The site on this target, an ArnR1-like winged helix-turn-helix domain-containing protein from Nitrososphaerota, poses a problem of mixed chemistry. Its helices carry acidic residues alongside arginines, methionines and small polar groups, and any polar group that a binder covers needs a partner to replace the water it loses.

Target sequence: MKNRSRTEIISMILDSVSSGATKTKIMYRAYLSYAQLKDYLEFMEKNELVRHEDGTQVYRITEKGIKLMRLCEEVGDMITPTHGYELAKVSF

The binder is a 118-residue nanobody that starts as: QGQLVESGGGLVQPGGSLRLSCADAGDIPSLHAMAWYRQAPGKERELVARIFADGGTKYADFVKGRFTISRDNAKSTLYLQMNSLKPEDTAMYYCARPVRAFSGNYYWGQGTRVTVSA

The two are predicted to dock like this:
Amino acid sequence: MKNRSRTEIISMILDSVSSGATKTKIMYRAYLSYAQLKDYLEFMEKNELVRHEDGTQVYRITEKGIKLMRLCEEVGDMITPTHGYELAKVSF
Amino acid sequence: QGQLVESGGGLVQPGGSLRLSCADAGDIPSLHAMAWYRQAPGKERELVARIFADGGTKYADFVKGRFTISRDNAKSTLYLQMNSLKPEDTAMYYCARPVRAFSGNYYWGQGTRVTVSA
């Protein structure tokens, strides 16, 4: 119940950049400090999950990033009860 | 994020059609999964259809090709086209999106009522 998993944070960043976002907007949308964001963006760019749009301050999701979002959504679907009560947090 | 607002429900005869809409009042286009659920009186809420980040879809077995989920990401709007409606489709219909990955929680709209009556 305390901290978000690494996978959850990556998912939130991917969602934040799906329509394009600056670092400042990603920080607000994903509830990240600048230091956290810097580390995640370096990792995610290196792994081709996001890209920095040339000549702008905007980050965008890649095709690989969209695939990762879909996989995370499939996992969430498999572990979410159809009857609507909350499950304990599961880290991945 | 924003609030989800459903519309398009109403009273229809068996065999009729309705198109439900769900607007995300947050007005931020996103690719994350969204879904339609329904709840008939005295029953538990059940999944009707889901659309995923890549545009893939899943439907409950009872849909049997009668409903189509879609969305317009530019308008932040989710749709459910409902054809060949039956009395057993009578329910409150809700749109939903995940609060966050793996939490098991959803943001829900207020719902829109669909009544299918001879």
């Amino acid at each position: 119940m305390k901290n978000r998993s690494r996978t959850e944070i990556i998912s939130m960043i991917l969602d934040s950049v799906s329509s394009g976002a600056t670092k400042t907007k990603i920080m607000y949308r994903a509830y990240l400090s600048y230091a956290q964001l810097k580390d995640y963006l370096e990792f995610m760019e290196k792994n081709e999950l996001v890209r920095h749009e040339d000549g702008t301050q905007v980050y965008r999701i890649t095709e690989k990033g969209i695939k990762l979002m879909r996989l995370c959504e499939e996992v969430g679907d498999m572990i979410t009860p159809t009857h609507g009560y909350e499950l304990a947090k599961v880290s991945f | 994020q924003g609030q989800l607002v459903e519309s398009g429900g109403g009273l229809v005869q068996p065999g009729g059609s309705l198109r439900l809409s769900c607007a995300d009042a947050g007005d931020i286009p996103s690719l994350h999964a969204m879904a339609w659920y329904r709840q008939a009186p005295g029953k538990e809420r059940e999944l009707v259809a889901r659309i995923f980040a890549d545009g893939g879809t899943k439907y409950a077995d009872f849909v049997k090709g009668r409903f189509t989920i879609s969305r317009d990401n530019a308008k932040s709007t989710l749709y459910l086209q409902m054809n060949s409606l039956k009395p057993e489709d009578t329910a409150m219909y809700y749109c939903a999106r995940p609060v966050r990955a793996f939490s098991g929680n959803y943001y829900w709209g207020q719902g829109t009522r669909v009544t299918v009556s001879a």

All structures and binding outcomes here come from computation, and none is measured. Numbering runs sequentially along each chain and follows no antibody scheme.

## Variant 1: F52Y+A53V+R100N

In the binder's CDR2, F52 rests against target R70, E73 and E74, while A53 touches target M69 and hydrogen-bonds through its backbone to E73. In CDR3, R100 forms a salt bridge with target E8. If you make F52Y+A53V+R100N, predicted binding goes up, and this becomes the running best.

Y52 trades the contact with target E74 for a hydrogen bond to D77. V53 keeps the backbone bond and extends its packing to target R70 and E73, and N100 hydrogen-bonds to target E8 and touches M12. Fuller packing and new hydrogen bonds plausibly help, though this variant cannot separate their effects.

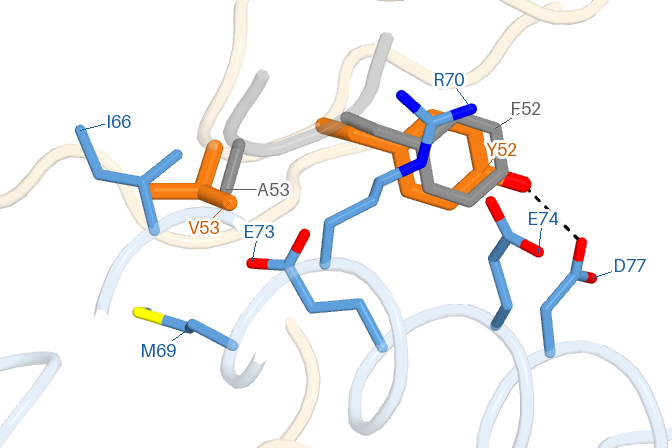
A53V and F52Y near target M69, R70, E73, E74 and D77, with old side chains gray, new ones orange and target residues blue. The close-ups each come from a single predicted structure, whose polar contacts are dashed; the description keeps to bonds found in a majority of the models.

## Variant 2: Y106D

Y106 in the binder's CDR3 leans on target T80. Predicted affinity after Y106D stands about level with that of the running best, so tyrosine stays. The aspartate only grazes T80, which suggests that the ring's contact contributes little.

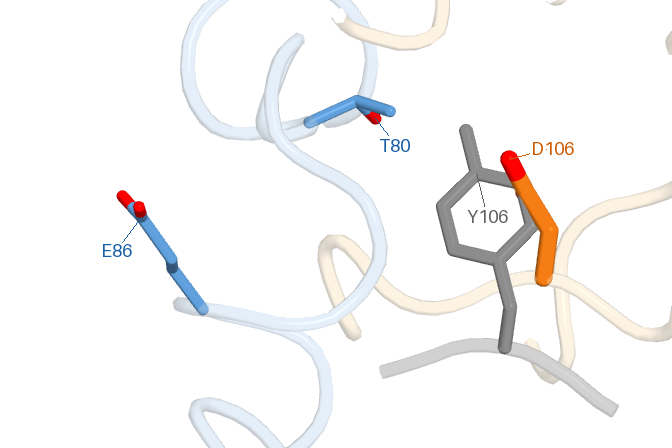
Y106D beside target T80 and E86.

## Variant 3: R50Y

R50 in CDR2 lies against target D77 and forms a salt bridge with it. After R50Y, the binder is expected to lose affinity relative to the running best, and arginine is kept.

Y50 finds no lasting contact, although binder Y52 picks up target E74. The likely cost is the charge pair, which a neutral ring cannot supply.

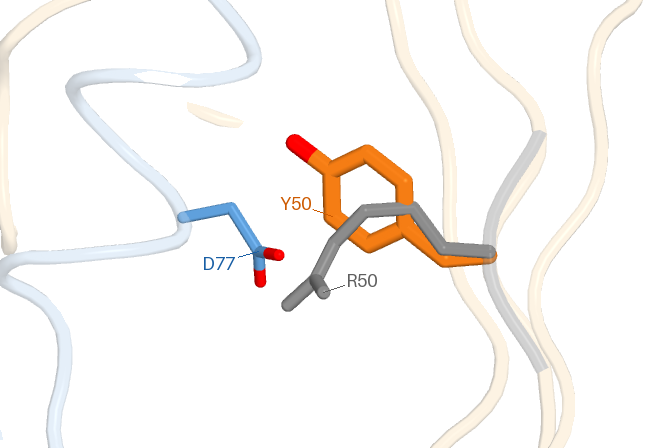
R50Y beside target D77.

## Variant 4: V53W

Binder V53 sits among target M69, R70 and E73, with its backbone bonded to E73. If you make V53W, predicted binding goes down sharply, so valine remains.

The variant cannot be placed reliably on the target, leaving no contacts to interpret. A reasonable guess is that a space accepting alanine or valine is too tight for an indole.

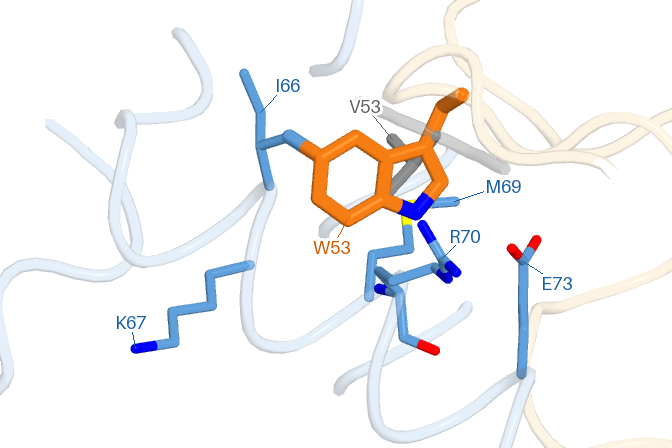
V53W with target I66, K67, M69, R70 and E73.

## Variant 5: D54E+S103Y

D54 in CDR2 makes a salt bridge with target R70, and the backbone of S103 in CDR3 hydrogen-bonds to target T80. Computed affinity after D54E+S103Y stands far below that of the running best, and neither substitution is kept.

E54 still pairs with target R70 but also comes close to the negative charge of E73. Y103 touches target F92 and loses the T80 bond, while binder H32 gains a hydrogen bond to target D15. Charge repulsion, the lost backbone bond or both could be responsible.

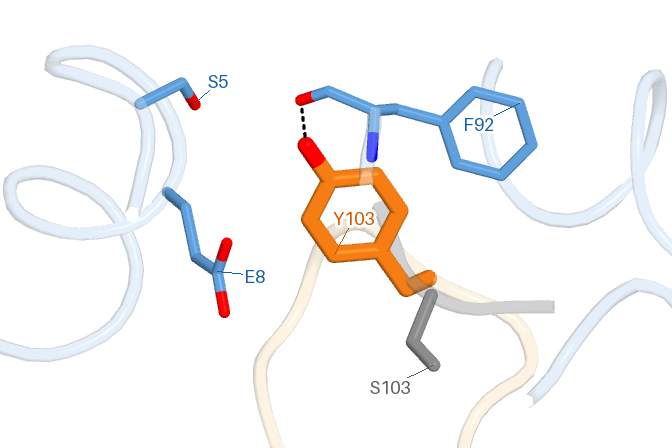
S103Y with target S5, E8 and F92.

## Variant 6: D54W

Here binder D54, the charge partner of target R70, changes alone. After D54W, the binder shows a large predicted loss in affinity, and the running best is unchanged.

No trustworthy binding geometry emerges. Tryptophan removes the charge and adds considerable bulk, and either might disrupt the fit against R70.

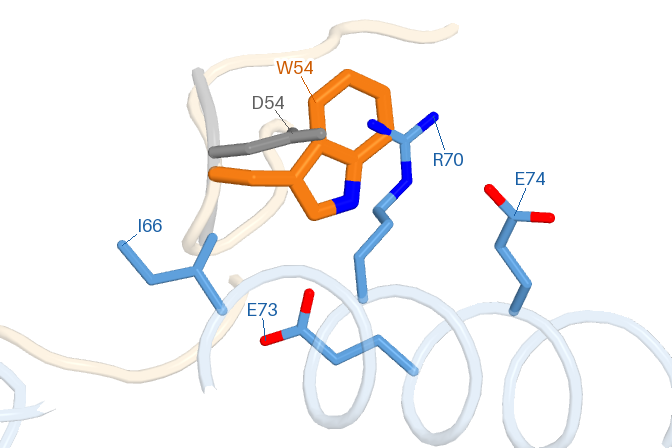
D54W laid onto the earlier design's pose, with target I66, R70, E73 and E74.

## Variant 7: S30Q

S30 in CDR1 hydrogen-bonds to target D15. If you make S30Q, modelled binding stays about where it is, and serine is retained.

Glutamine only brushes target D15, S18, S19 and R29. The serine's hydrogen bond therefore seems dispensable, perhaps because water can take its place.

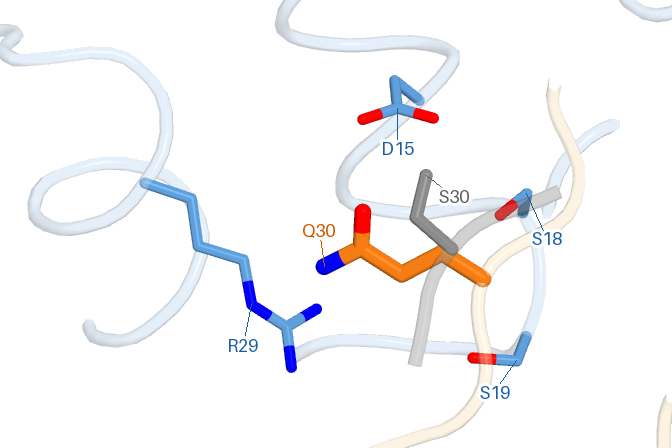
S30Q among target D15, S18, S19 and R29.

## Variant 8: Y52F

Binder Y52 covers target R70 and E73 and hydrogen-bonds to D77. Predicted affinity after Y52F stands roughly level with that of the running best, which keeps tyrosine.

F52 loses the hydrogen bond but holds both ring contacts and adds target E74. In CDR1, P29 gains a backbone bond to target S19, and S30 bonds to target S18 and the D15 backbone. The hydroxyl appears either unimportant or easily compensated.

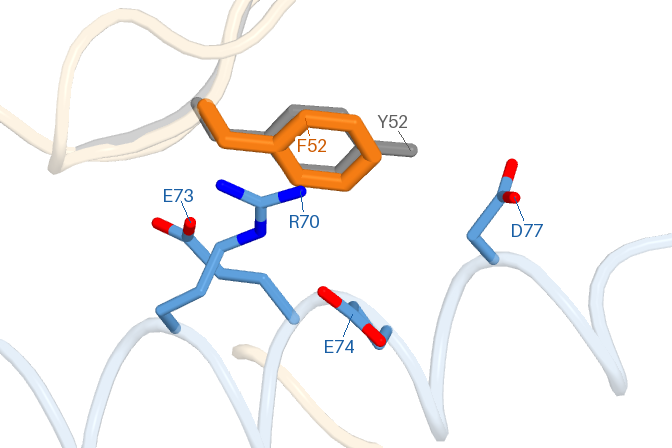
Y52F with target R70, E73, E74 and D77.

## Variant 9: A33Y+R50F+D54Y

A33 in CDR1 touches target E73 and bonds to it through the backbone, while binder R50 and D54 pair with target D77 and R70, respectively. After A33Y+R50F+D54Y, the binder is expected to show a large loss in affinity, and all three are discarded.

The complex has no dependable predicted arrangement. Removing two salt bridges is a plausible cause, given the single substitutions at 50 and 54. The effect of A33Y itself is unknown.

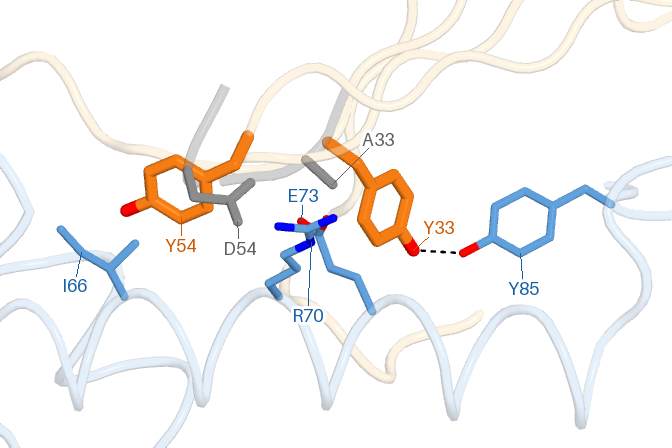
D54Y and A33Y with target I66, R70, E73 and Y85.

## Variant 10: H32F+Y52F+A101G

H32 in CDR1 lies against target D15 and makes a backbone bond to it. Binder Y52 contacts target R70, E73 and D77, and A101 in CDR3 nestles against target C72 and E73. If you make H32F+Y52F+A101G, predicted binding goes down, so the set is dropped.

F32 touches target S11, D15 and M69 without the backbone bond, F52 lets go of target D77, and G101 makes only faint contact. Since Y52F alone is neutral, suspicion falls on the larger ring at 32 or the missing methyl at 101.

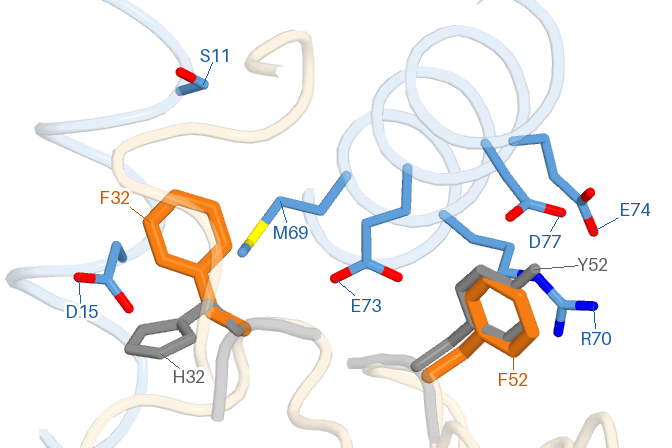
Y52F and H32F with target S11, D15, M69, R70, E73 and D77.

## Variant 11: I28T+F102Q

I28 in CDR1 touches target K25 and R29, with a backbone bond to R29. F102 in CDR3 spreads over target T7, S11, C72 and V75. Predicted affinity after I28T+F102Q stands above that of the running best, and both substitutions carry forward.

T28 touches and hydrogen-bonds to target R29, Q102 keeps only target C72, and binder P29 gains a backbone bond to target S19. Better polar pairing along CDR1 may outweigh the reduced packing, but neither substitution can take the credit alone.

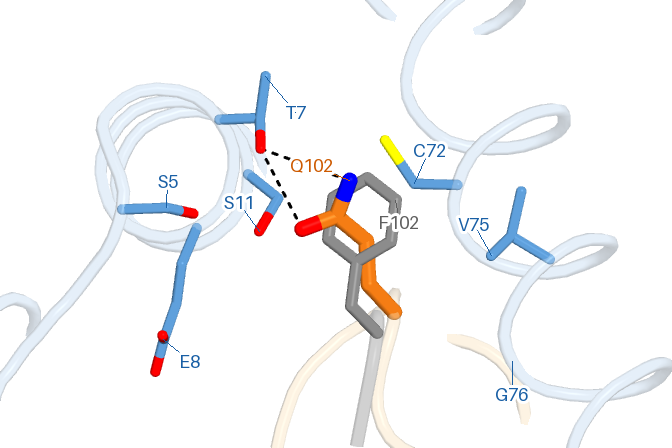
F102Q with target T7, E8, S11, C72 and V75.

## Variant 12: H32G

Binder H32 now simply rests against target D15. After H32G, the binder shows a predicted gain in affinity and becomes the running best.

G32 hardly contacts target D15, S18, M69 or E73. Elsewhere, binder Q102 gains a hydrogen bond to the backbone of target E8, and binder T28 loses its bond to target R29. These contacts do not clearly explain the gain, although removing the ring may let the loop settle more comfortably.

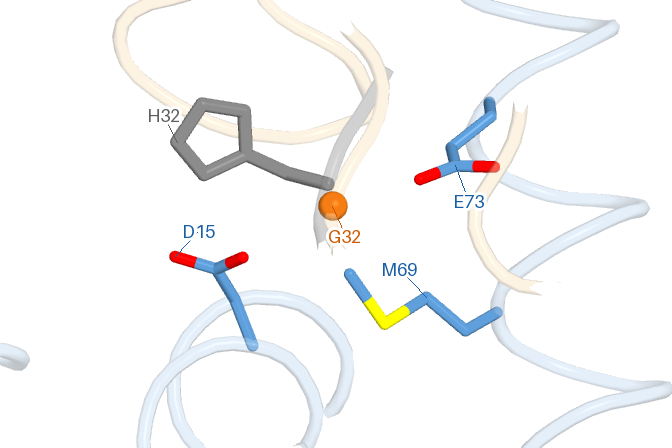
H32G with target D15, M69 and E73.

## Variant 13: Y52F

In the updated background, binder Y52 still lies over target R70 and E73 and bonds to D77. If you make Y52F here, computed binding essentially stays put, and tyrosine again remains.

F52 packs against all three target residues. Binder W108 gains contact with target L87, while binder R45 stops packing against target G84. Once more, the ring seems to matter more than its hydroxyl.

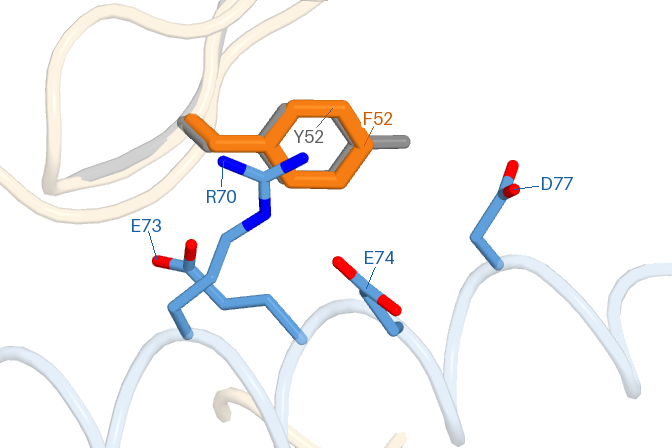
Y52F beside target R70, E73, E74 and D77.

## Variant 14: L31P+A101F+Q102G

L31 in CDR1 touches target S18 and makes a backbone bond to it. Binder A101 meets target C72 and E73, and binder Q102 contacts target T7, C72 and the E8 backbone. Modelled affinity after L31P+A101F+Q102G stands far below that of the running best, and none is kept.

P31 still touches target S18, but the backbone bonds to S18 and S19 disappear, as might be expected from proline's rigid backbone and missing amide hydrogen. F101 only skims target S11 and C72, and G102 has no stable contact. The damage may be shared between both loops.

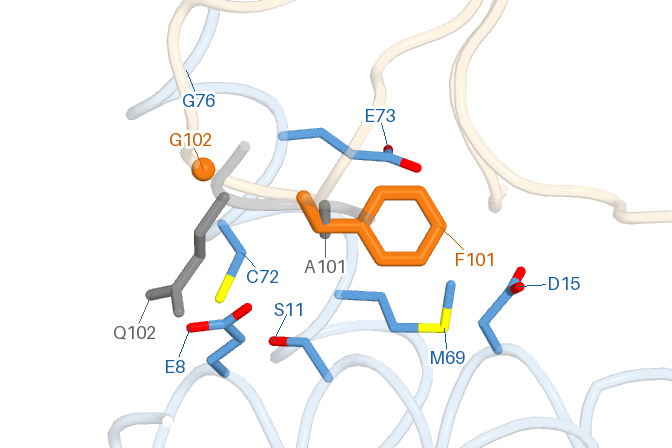
A101F and Q102G with target E8, S11, C72 and E73.

## Variant 15: Q102L

Binder Q102 touches target T7 and C72 and hydrogen-bonds to the E8 backbone. After Q102L, the binder is predicted to show near parity with the running best, so glutamine stays.

Leucine packs against target T7, E8, C72 and V75. Its broader nonpolar contact probably offsets the lost hydrogen bond.

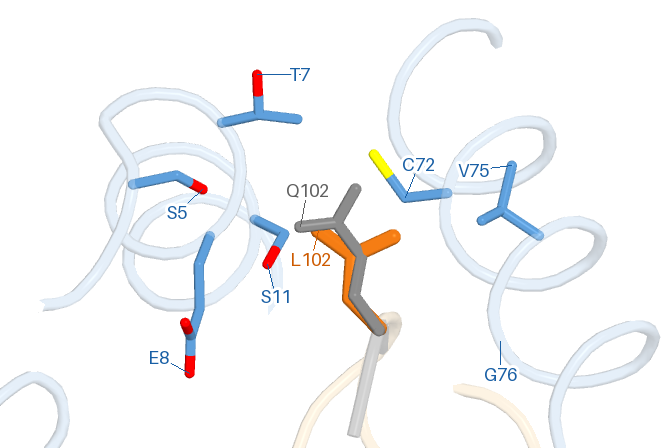
Q102L with target T7, E8, C72 and V75.

## Variant 16: G32W+A101K

Binder G32 is scarcely in contact with the target, while binder A101 fits against target C72 and E73. If you make G32W+A101K, predicted binding goes down, and the pair is set aside.

The binder shifts on the target. W32 reaches target S11, D15, M69, C72 and E73, whereas K101 merely grazes target E8. CDR1 loses its backbone bonds to target S18 and S19 and gains one to D15. The added bulk probably displaces the loops, so more contacts at one residue need not mean a better interface.

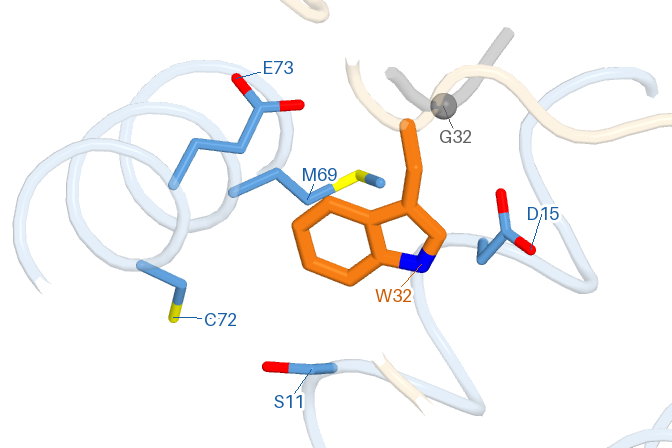
G32W among target S11, D15, M69, C72 and E73.

## Variant 17: D54T

Binder D54 both packs against target R70 and pairs with its charge. Predicted affinity after D54T stands far below that of the running best, so aspartate is retained.

T54 keeps the packing but loses the salt bridge. Elsewhere, binder Q102 adds packing against target E8, and binder R45 loses it at target G84. Because threonine is close to aspartate in size, the missing charge is the likeliest cause.

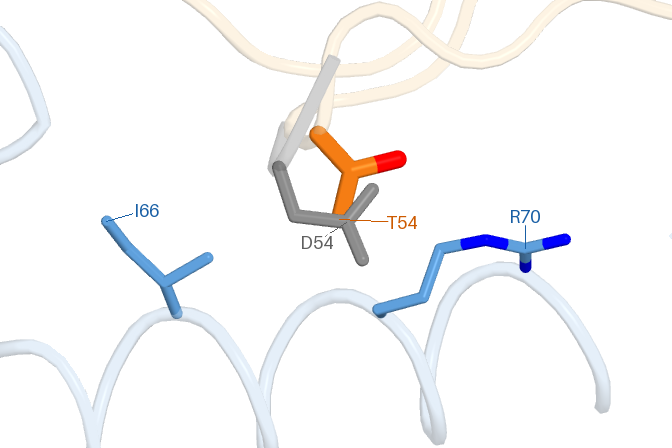
D54T beside target I66 and R70.

## What this target wants

The best design overall is variant 12, which carries I28T+H32G+F52Y+A53V+R100N+F102Q: QGQLVESGGGLVQPGGSLRLSCADAGDTPSLGAMAWYRQAPGKERELVARIYVDGGTKYADFVKGRFTISRDNAKSTLYLQMNSLKPEDTAMYYCARPVNAQSGNYYWGQGTRVTVSA

Its predicted binding is far better than that of the starting design, with moderate confidence in the modelled interface.

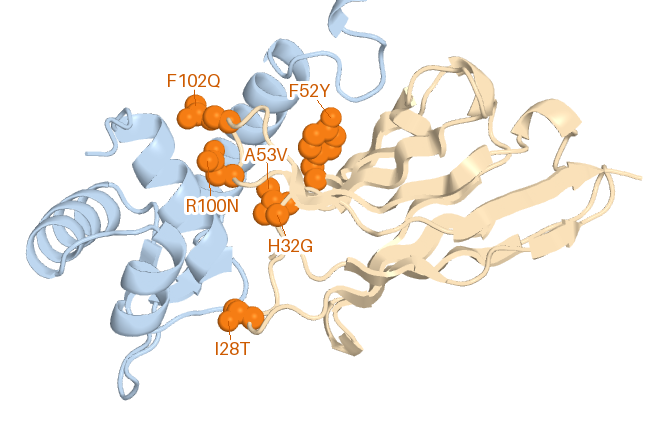
The final complex, with the target pale blue, the binder pale orange and side chains that differ from the start as orange spheres.

The predictions favor matched charges in CDR2: aspartate at binder 54 for target R70, and arginine at binder 50 for target D77, which binder K58 also engages. Between them, position 52 accepts either tyrosine or phenylalanine, and 53 suits a compact nonpolar residue such as valine.

They also favor glycine at binder 32, within a CDR1 whose backbone bonds to target S18, S19 and E73. Alanine at binder 101 looks worth keeping against target C72 and E73, although it is only ever replaced in combination. Likewise, binder T28 and N100 belong to improved variants without being tested alone. There is more freedom at binder 30 and 106, and 102 takes glutamine or leucine about equally well.

The changes to avoid, by these predictions, are removing the charge at binder 50 or 54 and putting tryptophan at 53. With less certainty, the same goes for lengthening the acid at 54, placing proline at 31 and crowding 32 or 101 with large side chains.